Biochemist: The target is an HxlR-type helix-turn-helix protein from Bacillota, possibly just one domain of it, and the design is a 78-residue minibinder.

The target reads: MIEYKNKKYVCLLDLGFETIRGKWKSIIICHLYKGPKRFLELQRVTSGVSQKVLTEKLKELEEEEIVERIVYAEVPPRVEYKLSEKGRELGKAMKLIEEWSVKYYGNK

The starting binder reads: MSEEEKRGKELVKEIMYGKNKKEALRELYRIMAENEERFKEIKENLKDAVLSSDLSEEKKELIADLIDEEGKKFLRER

Predicted starting complex, target first:
């Protein structure tokens, strides 16, 4: 039994999957693996996500130190999201899952 | 920093946190949107800044809608 932020997990793999649980977090990580993106760029590539849900998921990813928010001092300011080092390692795992999916489902 | 850049920063603060958001938006578009390409950049960057801010979700939606509505007016009046 693993305890993290007042929740109990069966093992570290269980905790790992919790950090990306749900539809959007893994998709966001995969897109950011390709490079930094702005909020509206992310919304465009995550078809069907609401502004509110995207905001929530980015906040959760920031709190877990998977995503970093970068503010460039311009007028108006330009804000980008990128993977942290922790997030890039998780992104490698997501790319492997994507490759697996392509292999077994990509010829529909 | 130029006087125009200082004014631009003041206008962004007014749009996000002030009372005179519409007037501030109109002036921002007027002084910084030299052409259609620049207009699109300013609008998108301002929306990204608002959506990425610590403002409440209700204020983010309100200001993002205002950015779009004032942008449409700006284009029609050119």
């Amino acid at each position: 039994m693993i305890e993290y932020k007042n929740k109990k997990y069966v093992c570290l793999l269980d905790l790992g999957f919790e950090t990306i649980r749900g539809k959007w977090k893994s998709i966001i990580i995969c897109h950011l693996y390709k490079g930094p993106k702005r909020f509206l760029e992310l919304q465009r590539v995550t078809s069907g996500v609401s502004q509110k849900v995207l905001t929530e998921k980015l906040k959760e990813l920031e709190e877990e130190e998977i995503v970093e928010r970068i503010v460039y001092a311009e007028v108006p300011p330009r804000v980008e999201y990128k993977l942290s080092e922790k997030g890039r390692e998780l992104g490698k795992a997501m790319k492997l899952i994507e490759e697996w999916s392509v292999k077994y489902y990509g010829n529909k | 920093m130029s006087e125009e850049e200082k004014r631009g920063k003041e206008l962004v603060k007014e749009i996000m946190y002030g009372k005179n958001k519409k007037e501030a938006l109109r002036e921002l578009y007027r002084i910084m949107a030299e052409n259609e390409e620049r207009f699109k950049e300013i609008k998108e960057n301002l929306k990204d800044a608002v959506l990425s801010s610590d403002l409440s979700e209700e204020k983010k939606e309100l200001i993002a809608d205002l950015i779009d509505e004032e942008g449409k007016k700006f284009l029609r009046e050119r």

Where do they meet?

Structural biologist: On a target surface made of helix residues F39, L40, R44, Q51, K52 and T55, strand residues R69, R78, V79 and Y81, and loop residues R38 and E74 through P77. The binder mostly presents its third helix. All structures and binding changes here are computed, and none has been observed experimentally.

Biochemist: Each step modifies the parent, the best design so far. What does N45R in the binder's third helix do?

Structural biologist: It gives a better predicted binder, which becomes the parent. The asparagine hydrogen-bonds to target R38 and rests against P76. Arginine keeps the P76 contact, hydrogen-bonds to that residue's backbone and forms a salt bridge with target E74. It also lies along target R78, but the new bonds seem to outweigh the proximity of like charges.

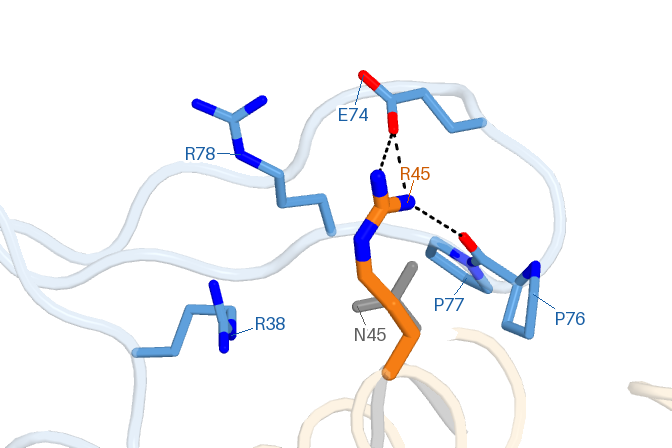
N45R with target R38, E74, P76, P77 and R78; in close-ups the old side chain is gray, the new one orange and target residues blue. Throughout, dashed lines are the polar contacts of just the one model drawn; the description keeps to bonds found in a majority of the models.

Biochemist: And L46A, next door?

Structural biologist: That ranks lower, so leucine stays. It sits against target P76, which alanine only grazes. A proline ring offers a nonpolar surface, and a methyl group is probably too short to cover it.

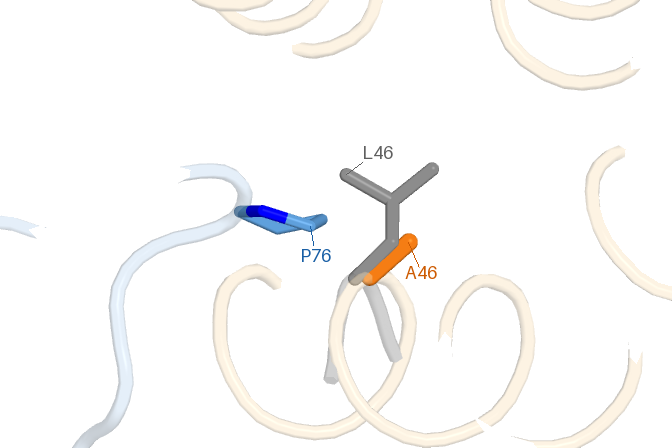
L46A shown with target P76.

Biochemist: What about R38Y, at the binder's own R38?

Structural biologist: A predicted loss, and it is dropped. The arginine just brushes target V75, while tyrosine finds no lasting partner. Elsewhere, binder K47 gains contact with target L40, and binder R45 moves off target R78. These shifts don't clearly explain the result.

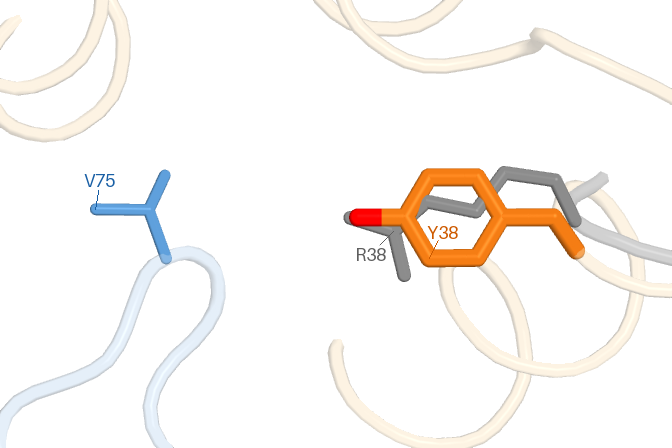
R38Y shown with target V75.

Biochemist: How does R45P fare?

Structural biologist: It is a far poorer predicted binder than the parent. Proline only skims target R38 and P76, giving up the E74 salt bridge and the backbone hydrogen bond. Binder M32 and I42 also lose hold of the target's V75–P76 loop, and binder E44 loses a salt bridge to target R38. Proline lacks an amide hydrogen and may distort the helix, which would account for such widespread changes.

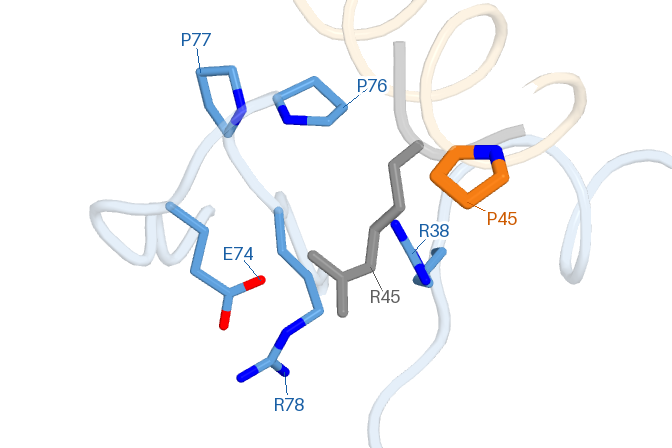
R45P shown with target R38, E74, P76, P77 and R78.

Biochemist: Suppose the third helix takes D48Q and L51M together.

Structural biologist: The pair is expected to reduce affinity sharply, and neither is kept. Glutamine preserves the aspartate's hydrogen bonds to the backbone of target F39 and L40 but, being neutral, loses the salt bridge to target R38. Methionine touches target F39, L40 and Q51 just as leucine does. Binder E44 also loses its salt bridges to target R38 and R44. The missing charge is a plausible cause, though the two substitutions can't be separated.

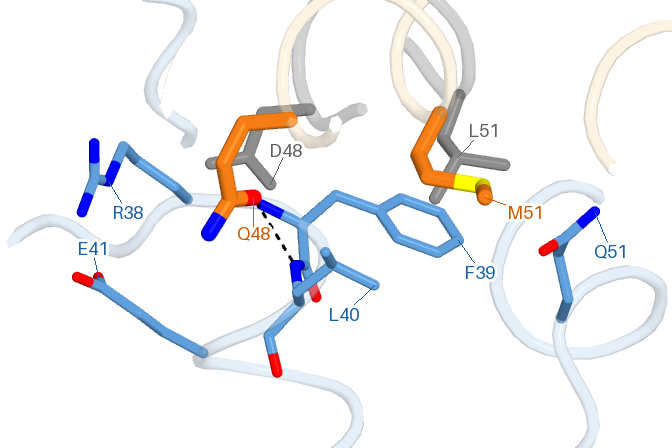
D48Q and L51M shown with target R38, F39, L40, E41 and Q51.

Biochemist: And L51D by itself?

Structural biologist: It ranks far lower, and leucine remains. The leucine nestles against target F39, L40 and Q51, whereas the aspartate variant can't be placed reliably on the target. I infer that this largely hydrophobic patch is a costly place to bury a charge.

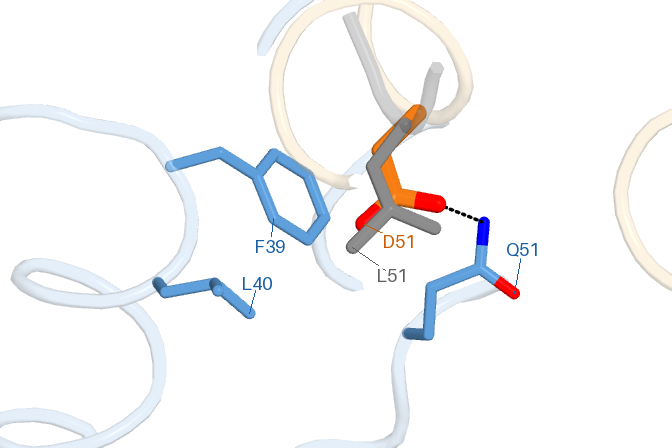
L51D shown with target F39, L40 and Q51.

Biochemist: What happens with R45E plus E57P, the latter in the fourth helix?

Structural biologist: A large predicted loss, leaving the parent unchanged. Of the arginine's contacts, glutamate retains only the one with target P76, and it could repel target E74. Proline at 57 gives up the glutamate's contact with target K52 and may strain its helix. Binder M32 and I42 again leave the target loop. Either substitution could be responsible, or both.

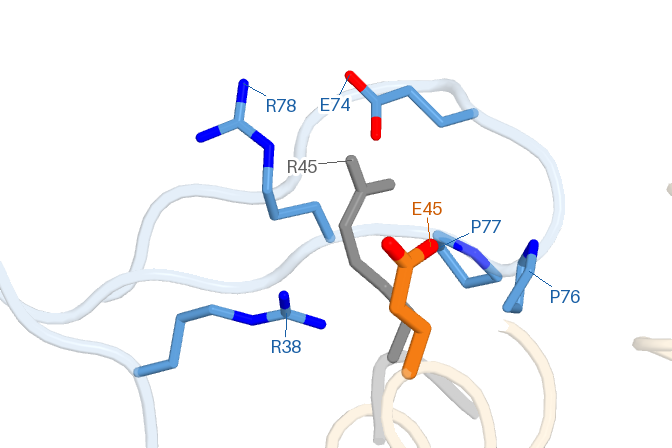
R45E shown with target R38, E74, P76, P77 and R78.

Biochemist: What does R45M give?

Structural biologist: A poorer predicted binder, so arginine stays. Methionine is long enough to lie against target R38, P76 and R78, but it makes neither the E74 salt bridge nor the hydrogen bond to the P76 backbone. That suggests arginine's charged tip contributes something that length alone cannot.

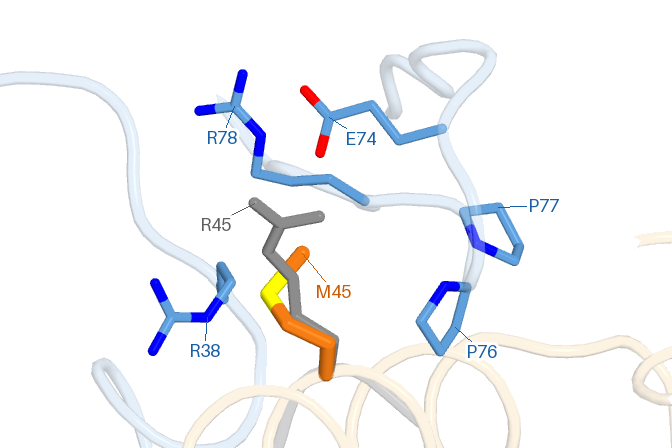
R45M shown with target R38, E74, P76, P77 and R78.

Biochemist: How about combining R45Y with D48E?

Structural biologist: The combination ranks far below the parent and is discarded. No trustworthy bound arrangement emerges, so there are no new contacts to inspect. Tyrosine lacks the charge that pairs with target E74, and glutamate adds a carbon where aspartate fits against target R38, F39 and L40. I can't apportion the loss between them.

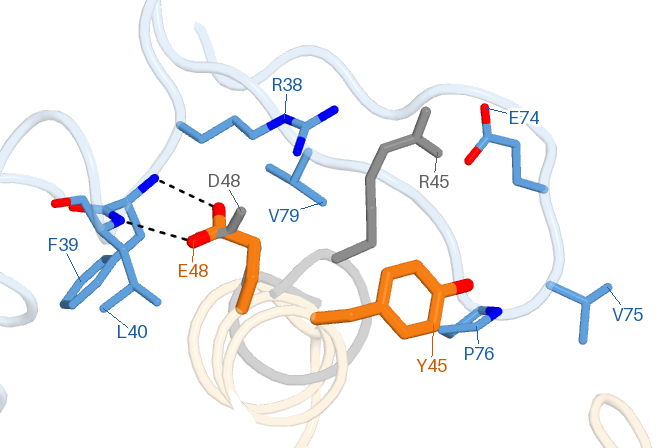
R45Y and D48E shown with target R38, F39, L40, E74, V75, P76 and V79.

Biochemist: And A49L, also in the third helix?

Structural biologist: That is expected to enhance affinity, and it joins R45 in the new parent. Alanine touches target P77; leucine reaches V79 as well, plausibly filling spare hydrophobic space. Binder V12 now meets P77, binder R38 hydrogen-bonds to the target's V75 backbone, and binder E41 pairs with target R38. Binder S52 loses its V79 contact and a hydrogen bond to target Y81, so the gain may reflect a broader resettling.

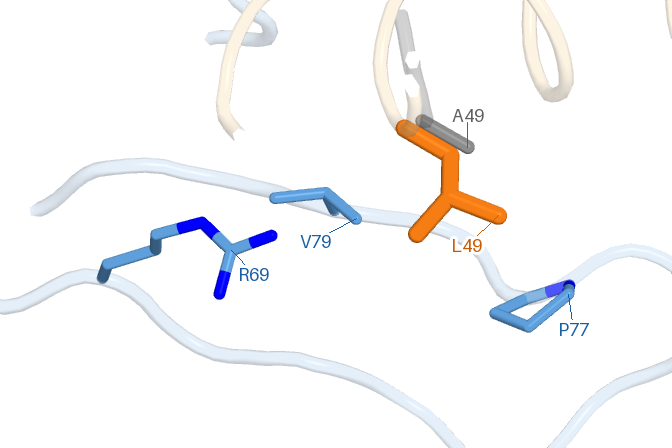
A49L shown with target R69, P77 and V79.

Biochemist: What comes of D48W on that parent?

Structural biologist: A far poorer predicted binder, with no dependable placement on the target, so aspartate is retained. Here aspartate forms a salt bridge with target R38 and accepts a hydrogen bond from the L40 backbone. Tryptophan's side chain can do neither, and its bulk probably crowds the site.

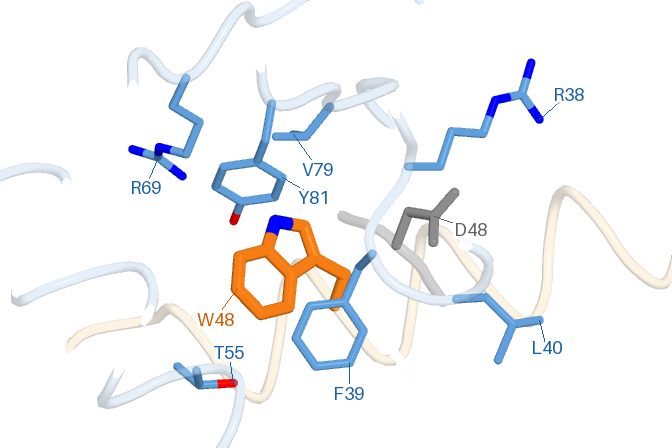
D48W shown with target R38, F39, L40, T55, R69, V79 and Y81.

Biochemist: And R45A together with D48E?

Structural biologist: They rank much lower and aren't carried forward. Alanine touches only target P76, without arginine's polar bonds. Glutamate keeps the salt bridge to target R38 but loses the hydrogen bond to the L40 backbone. Binder L49 also slips off target V79, and binder K60 approaches the like-charged target K59. Charge alone may not suffice at 48, but the simultaneous loss of R45 leaves that open.

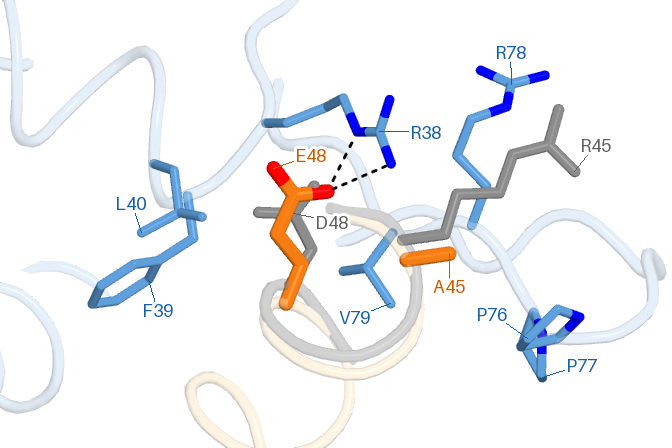
R45A and D48E shown with target R38, F39, L40, P76, P77, R78 and V79.

Biochemist: Over in the first helix, what does V12I do?

Structural biologist: Predicted binding is about the same, and the parent keeps valine. Valine contacts target P76 and P77, isoleucine only P76, with minor shifts elsewhere. Both are branched and nonpolar, and either seems adequate beside this loop.

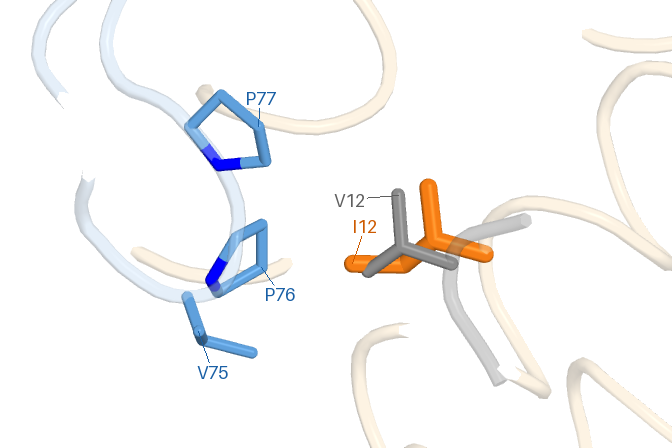
V12I shown with target V75, P76 and P77.

Biochemist: How does S52A in the third helix compare?

Structural biologist: It ranks level with the parent, so serine stays. Alanine loses the side-chain hydrogen bond to target R69 and the packing against R69 and Y81. The hydrogen bond from the binder's backbone to R69 survives, which suggests the serine hydroxyl is dispensable.

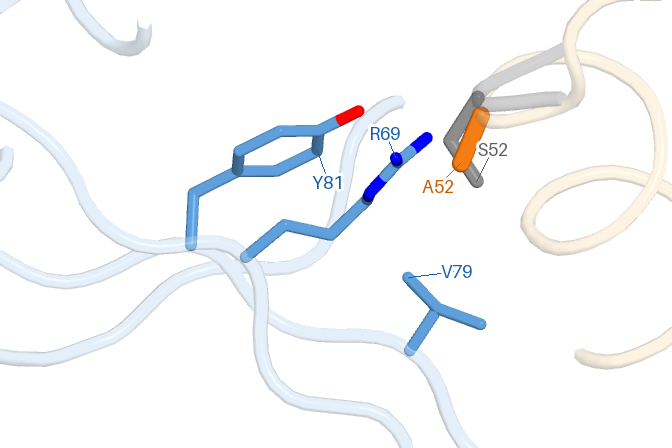
S52A shown with target R69, V79 and Y81.

Biochemist: What about E57M with A64V, both in the fourth helix?

Structural biologist: A predicted gain, and both pass into the parent. Glutamate's hydrogen bond to target Q51 gives way to methionine lying against Q51 and K52, perhaps along the nonpolar parts of their side chains. Neither residue at 64 has a persistent target contact. Meanwhile binder V12 loses contact with target P77, L49 with target V79, and D48 its packing against target L40. Methionine is the more visible change, but valine could act through the binder's fold, so the credit belongs to the pair.

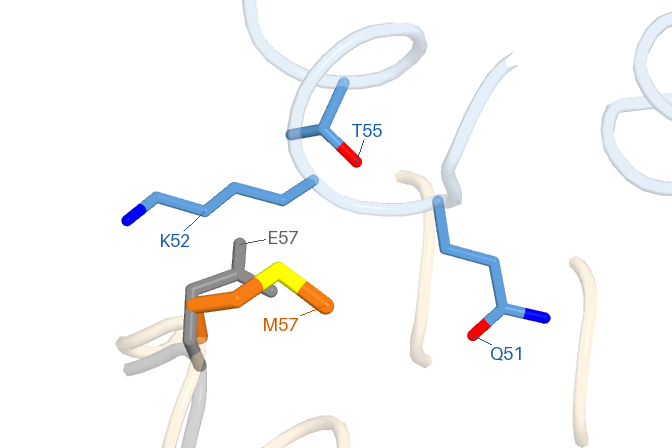
E57M shown with target Q51, K52 and T55.

Biochemist: And E5A, near the start of the first helix?

Structural biologist: There is no appreciable predicted change, and it isn't adopted. Glutamate and alanine both make only glancing contact with target V75, although binder V12 regains target P77. Position 5 appears too peripheral for this swap to matter.

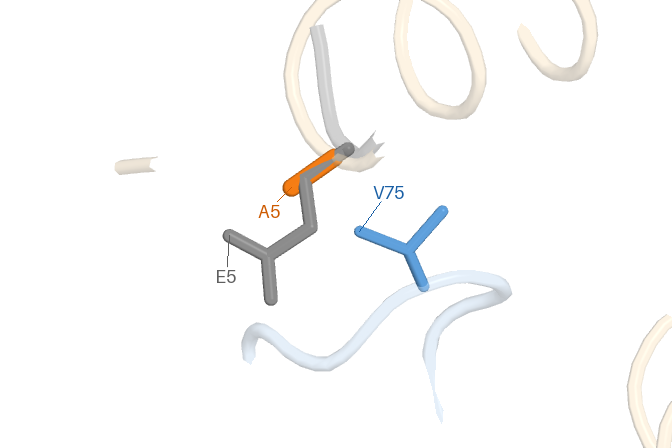
E5A shown with target V75.

Biochemist: What does R38K do in the binder?

Structural biologist: It ranks about the same, so arginine remains. Lysine loses the hydrogen bond to the target's V75 backbone and finds no stable replacement, so that bond seems to add little. Since tyrosine ranks lower in an earlier parent, a flexible, positively charged residue may suit this position for reasons the target contacts don't reveal.

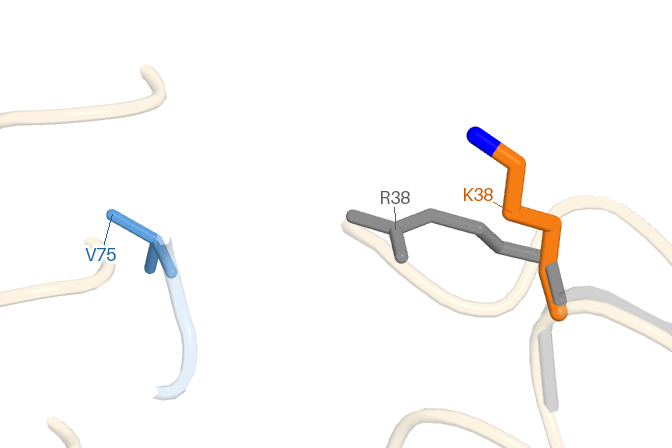
R38K shown with target V75.

Biochemist: Which design comes out best overall?

Structural biologist: The one carrying N45R, A49L, E57M and A64V. It ranks far higher than the start, and its interface is predicted with confidence.

Its sequence is: MSEEEKRGKELVKEIMYGKNKKEALRELYRIMAENEERFKEIKERLKDLVLSSDLSMEKKELIVDLIDEEGKKFLRER

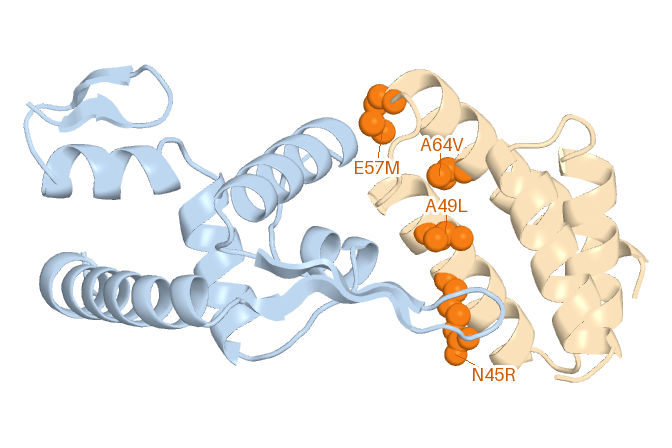
The final complex, with the target pale blue, the binder pale orange and side chains that differ from the start as orange spheres.

Biochemist: So what does this target want from a binder?

Structural biologist: The predictions favor a third helix that combines precise polar contacts with hydrophobic cover. Binder position 45 does best as arginine, reaching target E74 and the P76 backbone. Position 48 favors aspartate, which engages target R38 and the L40 backbone, though only tryptophan is tested there on its own. Leucine suits 46 against target P76, 49 against P77, and 51 against F39 and L40. Methionine at 57, beside target Q51 and K52, is favored in company with valine at 64. Binder positions 5, 12 and 52 tolerate the modest swaps tried, and 38 accepts lysine.

The predictions argue against proline or methionine at 45, trimming 46 to alanine, a bulky ring at 48, a negative charge at 51 and tyrosine at 38. Above all, they favor keeping R45, D48 and L51 together.